Side-chain choices in a minibinder against Csm3

The starting design is a 79-residue minibinder with three helices, the first two of which lie against its target, the CRISPR system Cms endoribonuclease Csm3 from Bacteroidales.

Target sequence: MEKLVKKIKISCRLHVLTGLHIGGSKENVEIGGIDCPVIKVATRKNQPYIPGSSLKGKMRCLLEQVAGATKVGANEKVNNMFGTANKDNTLPSKLIVRDAYLTDKSVTDLEACDALDMPYTENKFENTIDRVAGKAEHPRQQERVPAGAEFAVEMILNIWDDDNEKELMAMLEEGIRLIENDYLGGSGSRGYGQVKFEDVNYKVVYPEK

Starting binder sequence: GKYEEFMELFAESQAAKEEAYRKAGGDLERRARIRQERNALMPRMNALYQRLVRAEGEEAERILEQLREVLRQMMALAQ

The two are predicted to dock like this:
């Protein structure tokens, strides 16, 4: 790839269908925090967010599973889009996934949500059984972004002169569908992190008209 | 044990919250104040719960008494 031909911006709302948990620091657990806090952005009122790396990493993982890859980086078509850091064959990522923040509407709705005992999240106590000992541990506090929350997602897909644009877009769209039919974040086998990507919009931002 | 008592008290606190919101009805300022006051107490409740997890015997009982106090404060908002 020698010449960048196009940049396509993909914008959508990620709608949380079941409580979403993307892990944060455990530092506060011993001083008075929650057992399992979600990751937050301090400079935006300590709101929960979806790191671009979490979203991109999940998408890559699912695409590799469908392709039958035995490990991360084993599939050439997925590598062509997501890049590789392998010393022998370094490929830049063609996909930029930005950090996704709560929409302005969702911030307002969550701040007004009486059901929440925390500004933007719910605290769920869950029973845990030590499977080795066969007995219960203390109920764990799981922080979750509640169902109904929405995040503004933005991705940039770079198209080079040797790329097949339709193939890259098809892979992105398949990645989105794979996430919707799976989960984002932790505890998916217990029903956490079902999401839907709504109002997906594509805009060519390079070349500019 | 200690966790069962805490979970019962927490459930009572949540029920009292729902009652307080029902009594407030469409009074948005009162509902916002109730939520704000309860959210201000949540960090102390969380800190006490984490201490309870690590405590045994008399220390655990002292922490449970402090948790009862915090949860009673949260429930008093139903008044």
């Amino acid at each position: 790839m020698e010449k960048l031909v196009k940049k396509i911006k993909i914008s959508c709302r990620l709608h949380v269908l079941t409580g979403l948990h993307i892990g944060g620091s455990k530092e506060n657990v011993e001083i008075g925090g929650i057992d399992c806090p979600v990751i937050k952005v301090a400079t935006r009122k300590n709101q929960p967010y979806i790191p671009g790396s979490s979203l991109k990493g999940k998408m890559r993982c699912l695409l590799e599973q469908v392709a039958g890859a035995t490990k991360v980086g084993a599939n050439e078509k997925v590598n062509n889009m997501f890049g590789t850091a392998n010393k022998d064959n370094t490929l830049p990522s063609k996909l930029i996934v930005r950090d996704a923040y709560l929409t302005d509407k969702s911030v307002t709705d969550l701040e007004a949500c009486d059901a929440l005992d925390m500004p933007y999240t719910e605290n769920k106590f869950e029973n845990t059984i030590d499977r080795v000992a066969g007995k219960a541990e203390h109920p764990r506090q799981q922080e979750r972004v509640p169902a109904g929350a929405e995040f503004a997602v933005e991705m940039i897909l770079n198209i080079w002169d040797d790329d097949n644009e339709k193939e890259l877009m098809a892979m992105l769209e398949e990645g989105i569908r794979l996430i919707e039919n799976d989960y984002l974040g932790g505890s998916g086998s217990r029903g956490y992190g079902q999401v839907k990507f709504e109002d997906v919009n594509y805009k060519v931002v390079y070349p500019e008209k | 044990g200690k966790y069962e008592e805490f979970m019962e008290l927490f459930a009572e606190s949540q029920a009292a919250k729902e009652e307080a919101y029902r009594k407030a009805g469409g009074d948005l300022e009162r509902r916002a104040r109730i939520r704000q006051e309860r959210n201000a107490l949540m960090p102390r409740m969380n800190a006490l719960y984490q201490r309870l997890v690590r405590a045994e015997g008399e220390e655990a009982e002292r922490i449970l008494e402090q948790l009862r106090e915090v949860l009673r404060q949260m429930m008093a908002l139903a008044q």

At one end of the interface, binder residues Y3, F6, M7, F10, Y49 and V53 cover a patch formed by the target's F125, H138 and P139. At the other, binder residues including K17, Y21, R31, R35 and M42 meet a target loop bearing the acidic D114 and D117. The binder's N46 and Q50 add hydrogen bonds to target Q141. All structures here, and all verdicts on whether an edit strengthens, weakens or maintains binding, come from computation rather than measurement. Each candidate is compared with the working design, the best one found so far.

The first candidate carries R35→W in helix 2. The arginine rests against target E111 and C113 and forms hydrogen bonds with the backbone of L110, E111, C113, L116, M118 and P119. The edit is predicted to be severely damaging, and the candidate cannot be placed reliably on the target. A rigid indole probably cannot replace a charged group that donates hydrogen bonds in several directions.

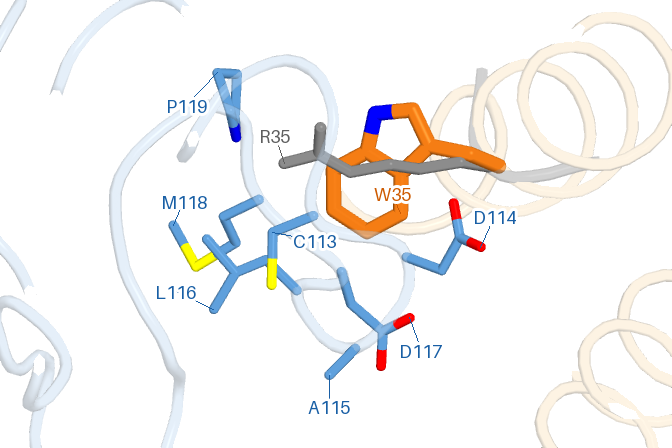
R35→W is overlaid on the earlier design's pose beside target residues C113 to P119, with the old side chain gray, the new one orange and the target's residues blue. These views use one predicted model apiece and draw its polar contacts as dashes; the text follows the consensus of the predictions, so the two can differ.

R35→M offers the same stretch of target backbone a flexible, unbranched side chain in place of arginine. This candidate is a far poorer predicted binder, again with an uncertain placement. Since both a bulky and a slender replacement fail, the likely requirement is arginine's charge and hydrogen bonding.

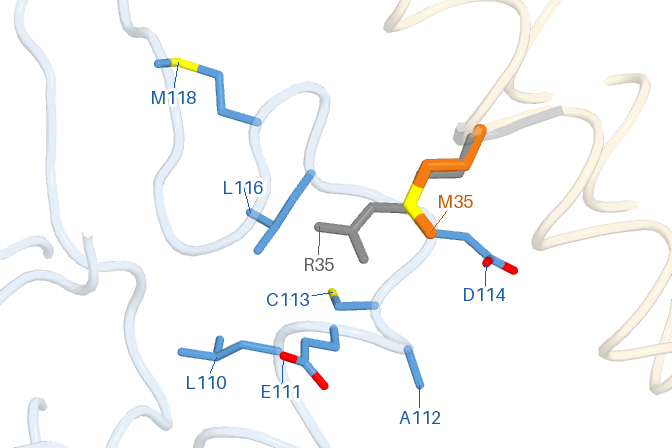
R35→M is overlaid on the earlier design's pose, with target residues L110 to D114, L116 and M118.

R38→E reverses the charge of a helix 2 residue that only grazes target D117. It is predicted to impair binding. No trustworthy arrangement of the complex emerges, but repulsion between the glutamate and the acidic loop is a plausible cause.

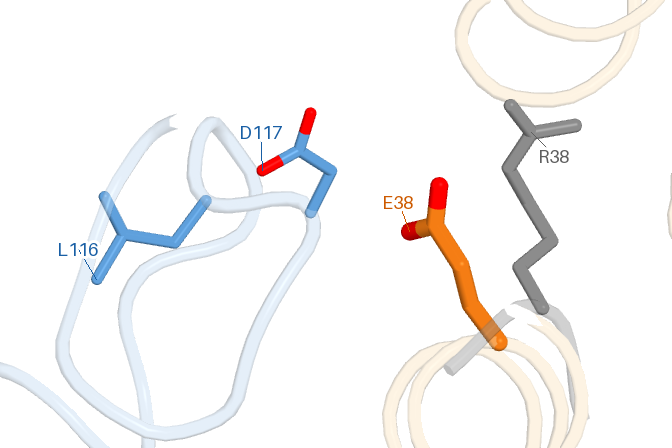
R38→E is shown with target L116 and D117.

P43→R replaces a proline in helix 2 that has only marginal contact with target G32. The modelled interface improves, and this becomes the working design. The arginine is just as peripheral, while binder R35 loses its contact with target C113's surface and its hydrogen bond to L116, and binder N39 eases away from D117. These contacts do not explain the gain. Removing proline, which lacks a backbone amide hydrogen, may steady the helix.

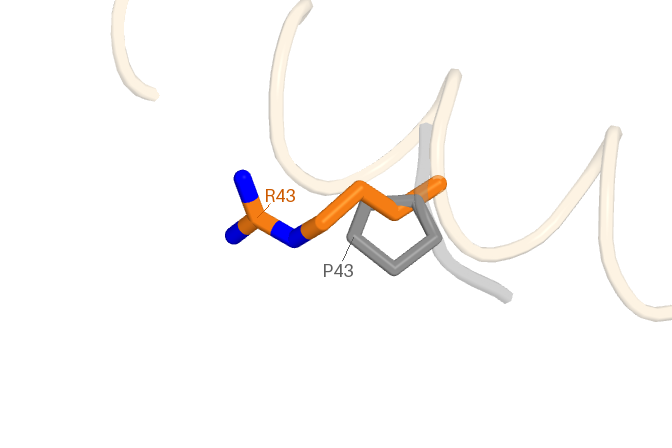
P43→R is shown with no target residue near enough to draw.

M42→P puts a proline into the same helix, where methionine leans on target D117. The edit is predicted to be harmful. Proline still touches D117, and binder R38 gains a hydrogen bond to the backbone of target C113, so the cost may lie in helix strain or in losing methionine's long nonpolar side chain.

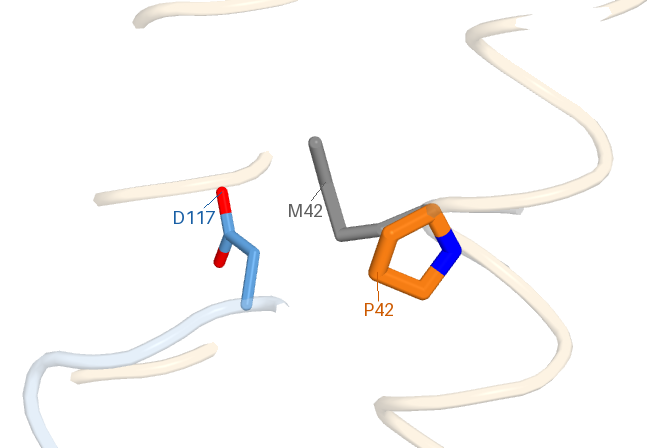
M42→P is shown beside target D117.

In helix 1, Y21→L exchanges an aromatic ring lying against target D114 for a branched aliphatic group. The modelled interface deteriorates. Leucine keeps the D114 contact, and binder R35 settles back against target C113. The smaller side chain may cover this edge of the loop less well than tyrosine does.

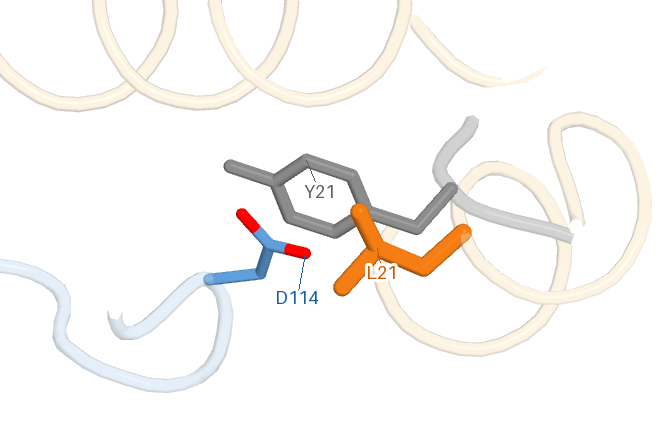
Y21→L is shown beside target D114.

M74→Q alters helix 3, at a position with no lasting contact with the target. It is predicted to be advantageous and joins P43→R in the working design. Glutamine also stays clear of the target, although binder R35 recovers its hydrogen bond to the backbone of target L116. The benefit is presumably indirect, perhaps arising from how the helices sit together.

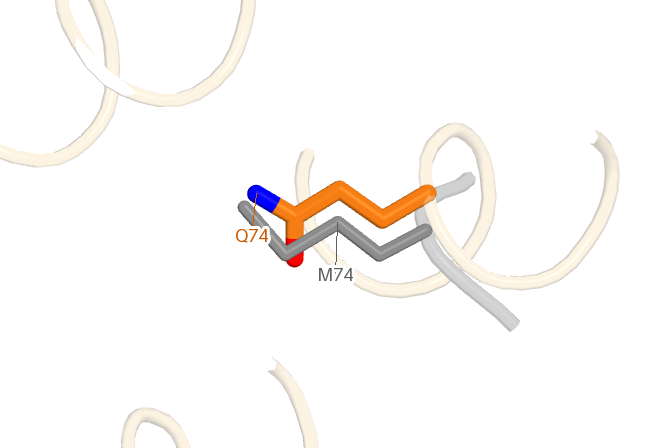
M74→Q is shown with no target residue within drawing range.

M42→K substitutes a positive charge for the methionine that lies against target D117. Predicted binding is greatly impaired, and the candidate has no dependable position on the target. A nearby aspartate thus does not guarantee a useful salt bridge. Together with the proline result, this suggests that the site prefers a nonpolar residue compatible with a helix.

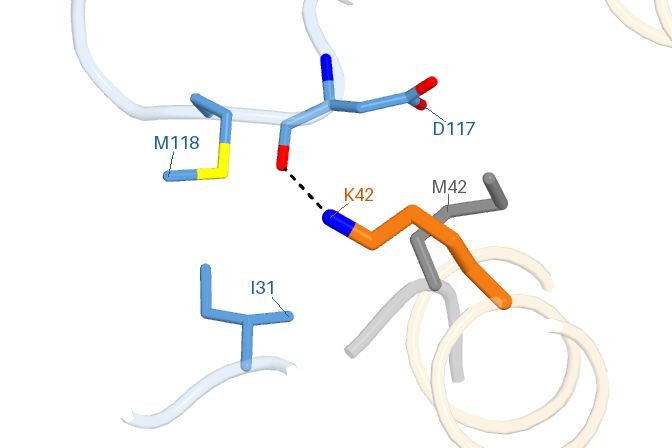
M42→K is shown with target I31, D117 and M118.

V53→T swaps a methyl group for a hydroxyl on a helix 2 residue touching target H138. The edit is predicted to be tolerated, with no clear gain, so the working design keeps valine. Threonine maintains the contact, as its similar shape would suggest.

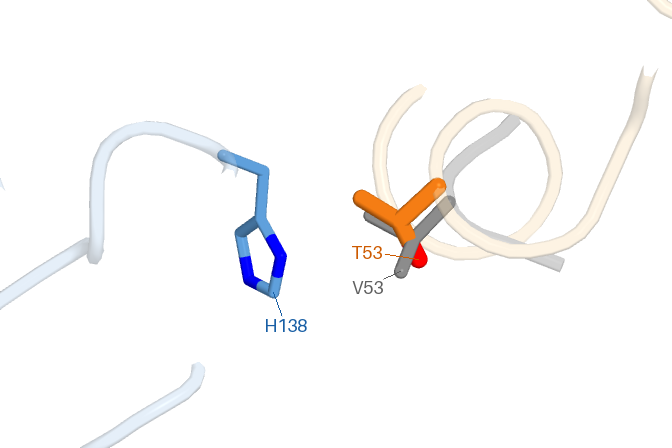
V53→T is shown beside target H138.

V53→S makes the same neighbor of target H138 smaller as well as polar. It is predicted to be harmless, but is not carried forward. Serine still reaches H138, binder Y3 gains contact with target E137, and binder Q50 forms a hydrogen bond to the backbone of target G33. Position 53 appears to accept small side chains of either polarity.

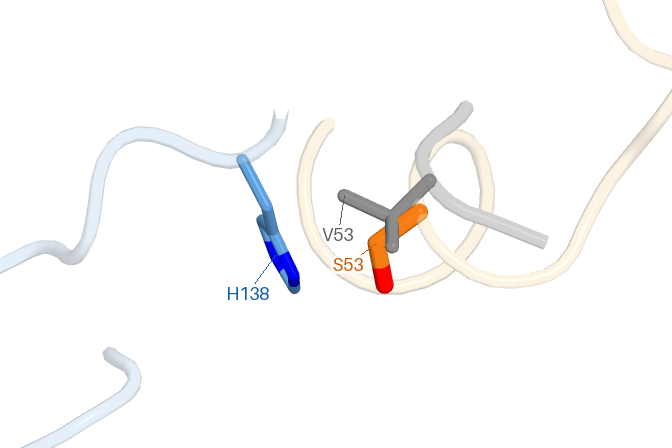
V53→S is shown beside target H138.

The next candidate applies Y21→L with Q74 now in the binder, again removing the ring that meets target D114. It is a poorer predicted binder. Leucine touches D114, and binder R31 comes to rest against it too, but binder R35 loses its hydrogen bond to target L116. The same outcome in two backgrounds points to a preference for tyrosine itself.

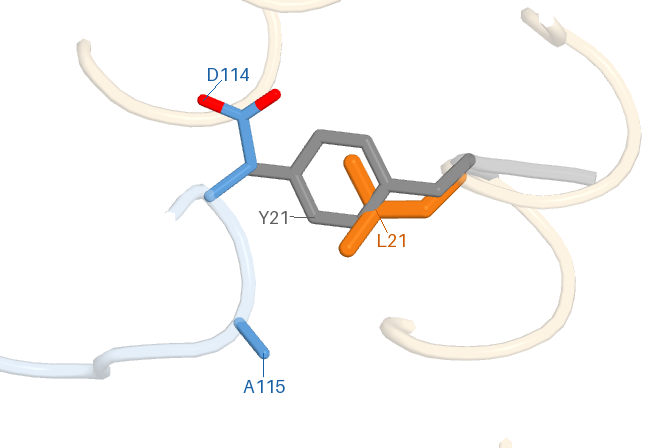
Y21→L is shown with target D114 and A115.

Y3→K, near the start of helix 1, replaces a ring that covers target H138 and P139. The edit is predicted to be damaging. Lysine retains only H138, while binder N46 picks up a contact with target G33. Aromatic rings stack well against proline, and losing that pairing probably accounts for the decline.

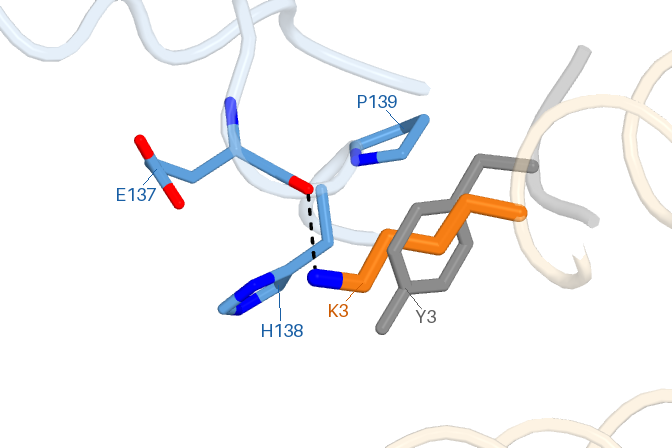
Y3→K is shown with target E137, H138 and P139.

Y49→W enlarges a helix 2 residue that nestles among target F125, H138 and Q141 and forms a hydrogen bond to the backbone of P139. The modelled interface deteriorates. Tryptophan touches F125, P139, R140 and Q141, but gives up the hydrogen bond and H138. Among other shifts, binder Y3 moves from target H138 to N127 and E137, and binder M7 leaves P139. The larger ring seems to disturb a cluster that fits tyrosine.

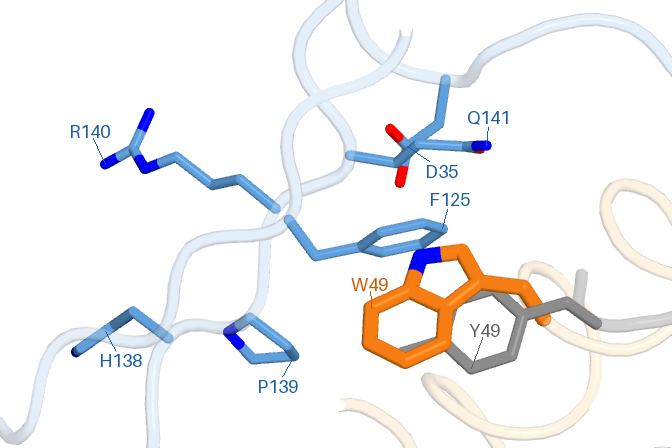
Y49→W is shown with target D35, F125 and H138 to Q141.

F10→W enlarges a helix 1 ring that sits against target F125. Predicted binding is essentially unchanged, and phenylalanine stays. Tryptophan keeps F125 and extends to N123, so there seems to be room for it but little reward.

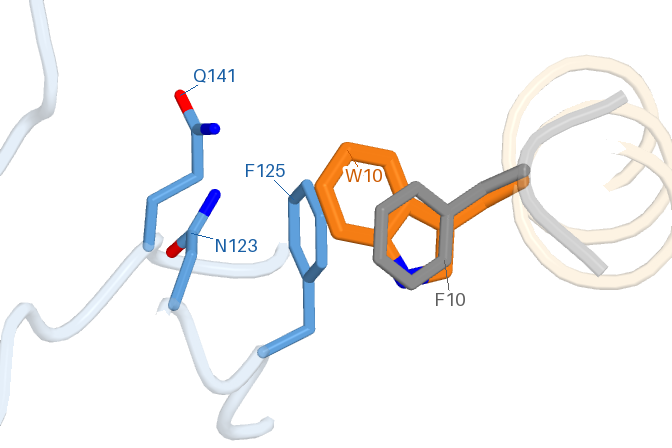
F10→W is shown with target N123, F125 and Q141.

N39→Y changes a helix 2 asparagine that merely brushes target residues L116 to P119. The modelled interface improves greatly, and the edit enters the working design. Tyrosine lies against D117, M118 and P119, probably filling space that asparagine leaves open. Binder R35 also rearranges, trading its hydrogen bonds to the backbone of target L110, C113 and L116 for contact with A112 and a salt bridge to D114. Binder Y3 gains contact with target E137.

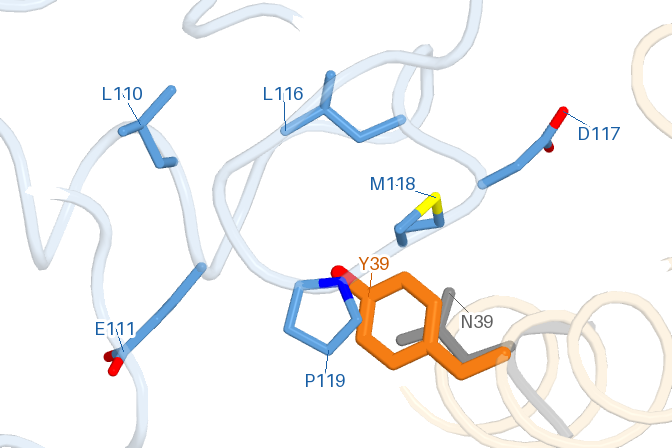
N39→Y is shown with target L110, E111 and L116 to P119.

Y21→K places a flexible, positively charged side chain where tyrosine meets target D114. The result is a far poorer predicted binder. Lysine touches A115 instead and makes no salt bridge with D114. New hydrogen bonds from binder R38 to the backbone of target D114 and L116 do not compensate. As with leucine, the missing ring is a likely cause.

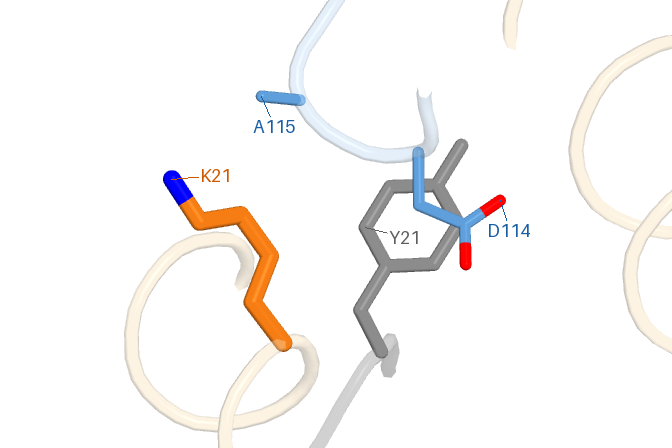
Y21→K is shown with target D114 and A115, the old binder overlaid on the new pose.

Y39→F removes only the hydroxyl from the ring lying on target D117, M118 and P119. The edit is predicted to impair binding. Phenylalanine touches the same residues, so the contacts leave the loss unexplained. The hydroxyl may suit the polar backbone nearby, although no specific hydrogen bond is evident.

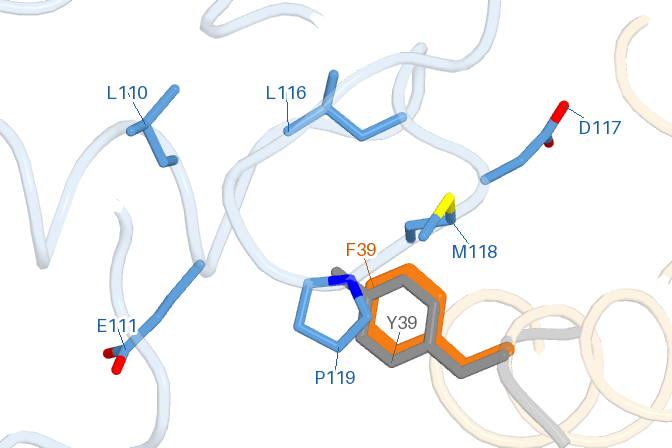
Y39→F is shown with target L110, E111 and L116 to P119.

Q50→M replaces a helix 2 glutamine that touches target G33 and forms hydrogen bonds with D35 and Q141. It is predicted to be tolerated without benefit, and glutamine is retained. Methionine simply rests against D35, and binder Y3 loses target E137. The glutamine's hydrogen bonds may be worth little more than those it could make with water.

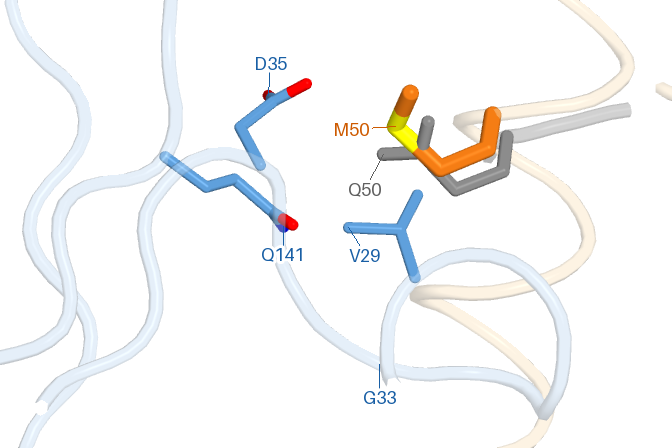
Q50→M is shown with target V29, G33, D35 and Q141.

The best design overall combines P43→R, M74→Q and N39→Y. It is a far better predicted binder than the starting design, and its interface is modelled with confidence.

Final binder sequence: GKYEEFMELFAESQAAKEEAYRKAGGDLERRARIRQERYALMRRMNALYQRLVRAEGEEAERILEQLREVLRQQMALAQ

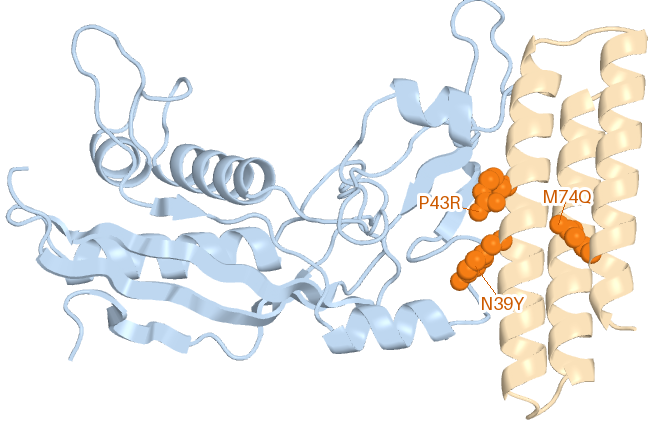
The whole final complex is shown with the target pale blue, the binder pale orange and the side chains changed by N39→Y, P43→R and M74→Q as orange spheres.

Along the acidic loop of Csm3, the predictions favor a binder with arginine at 35 to engage the backbone and D114, tyrosine at 39 to cover D117 to P119, tyrosine at 21 against D114 and methionine at 42 against D117. They also favor keeping R38, which forms a salt bridge with D117 in the final design. At the target's F125, H138 and P139 patch, they favor tyrosines at binder positions 3 and 49, with either phenylalanine or tryptophan at 10.

Binder positions 50 and 53 appear more forgiving, and away from the main contacts the predictions prefer arginine at 43 and glutamine at 74. They argue against proline in the middle of helix 2, a negative charge at 38, tryptophan at 49, and lysine in place of the aromatic or nonpolar side chains at 3, 21 and 42, even where an acidic target residue lies close by.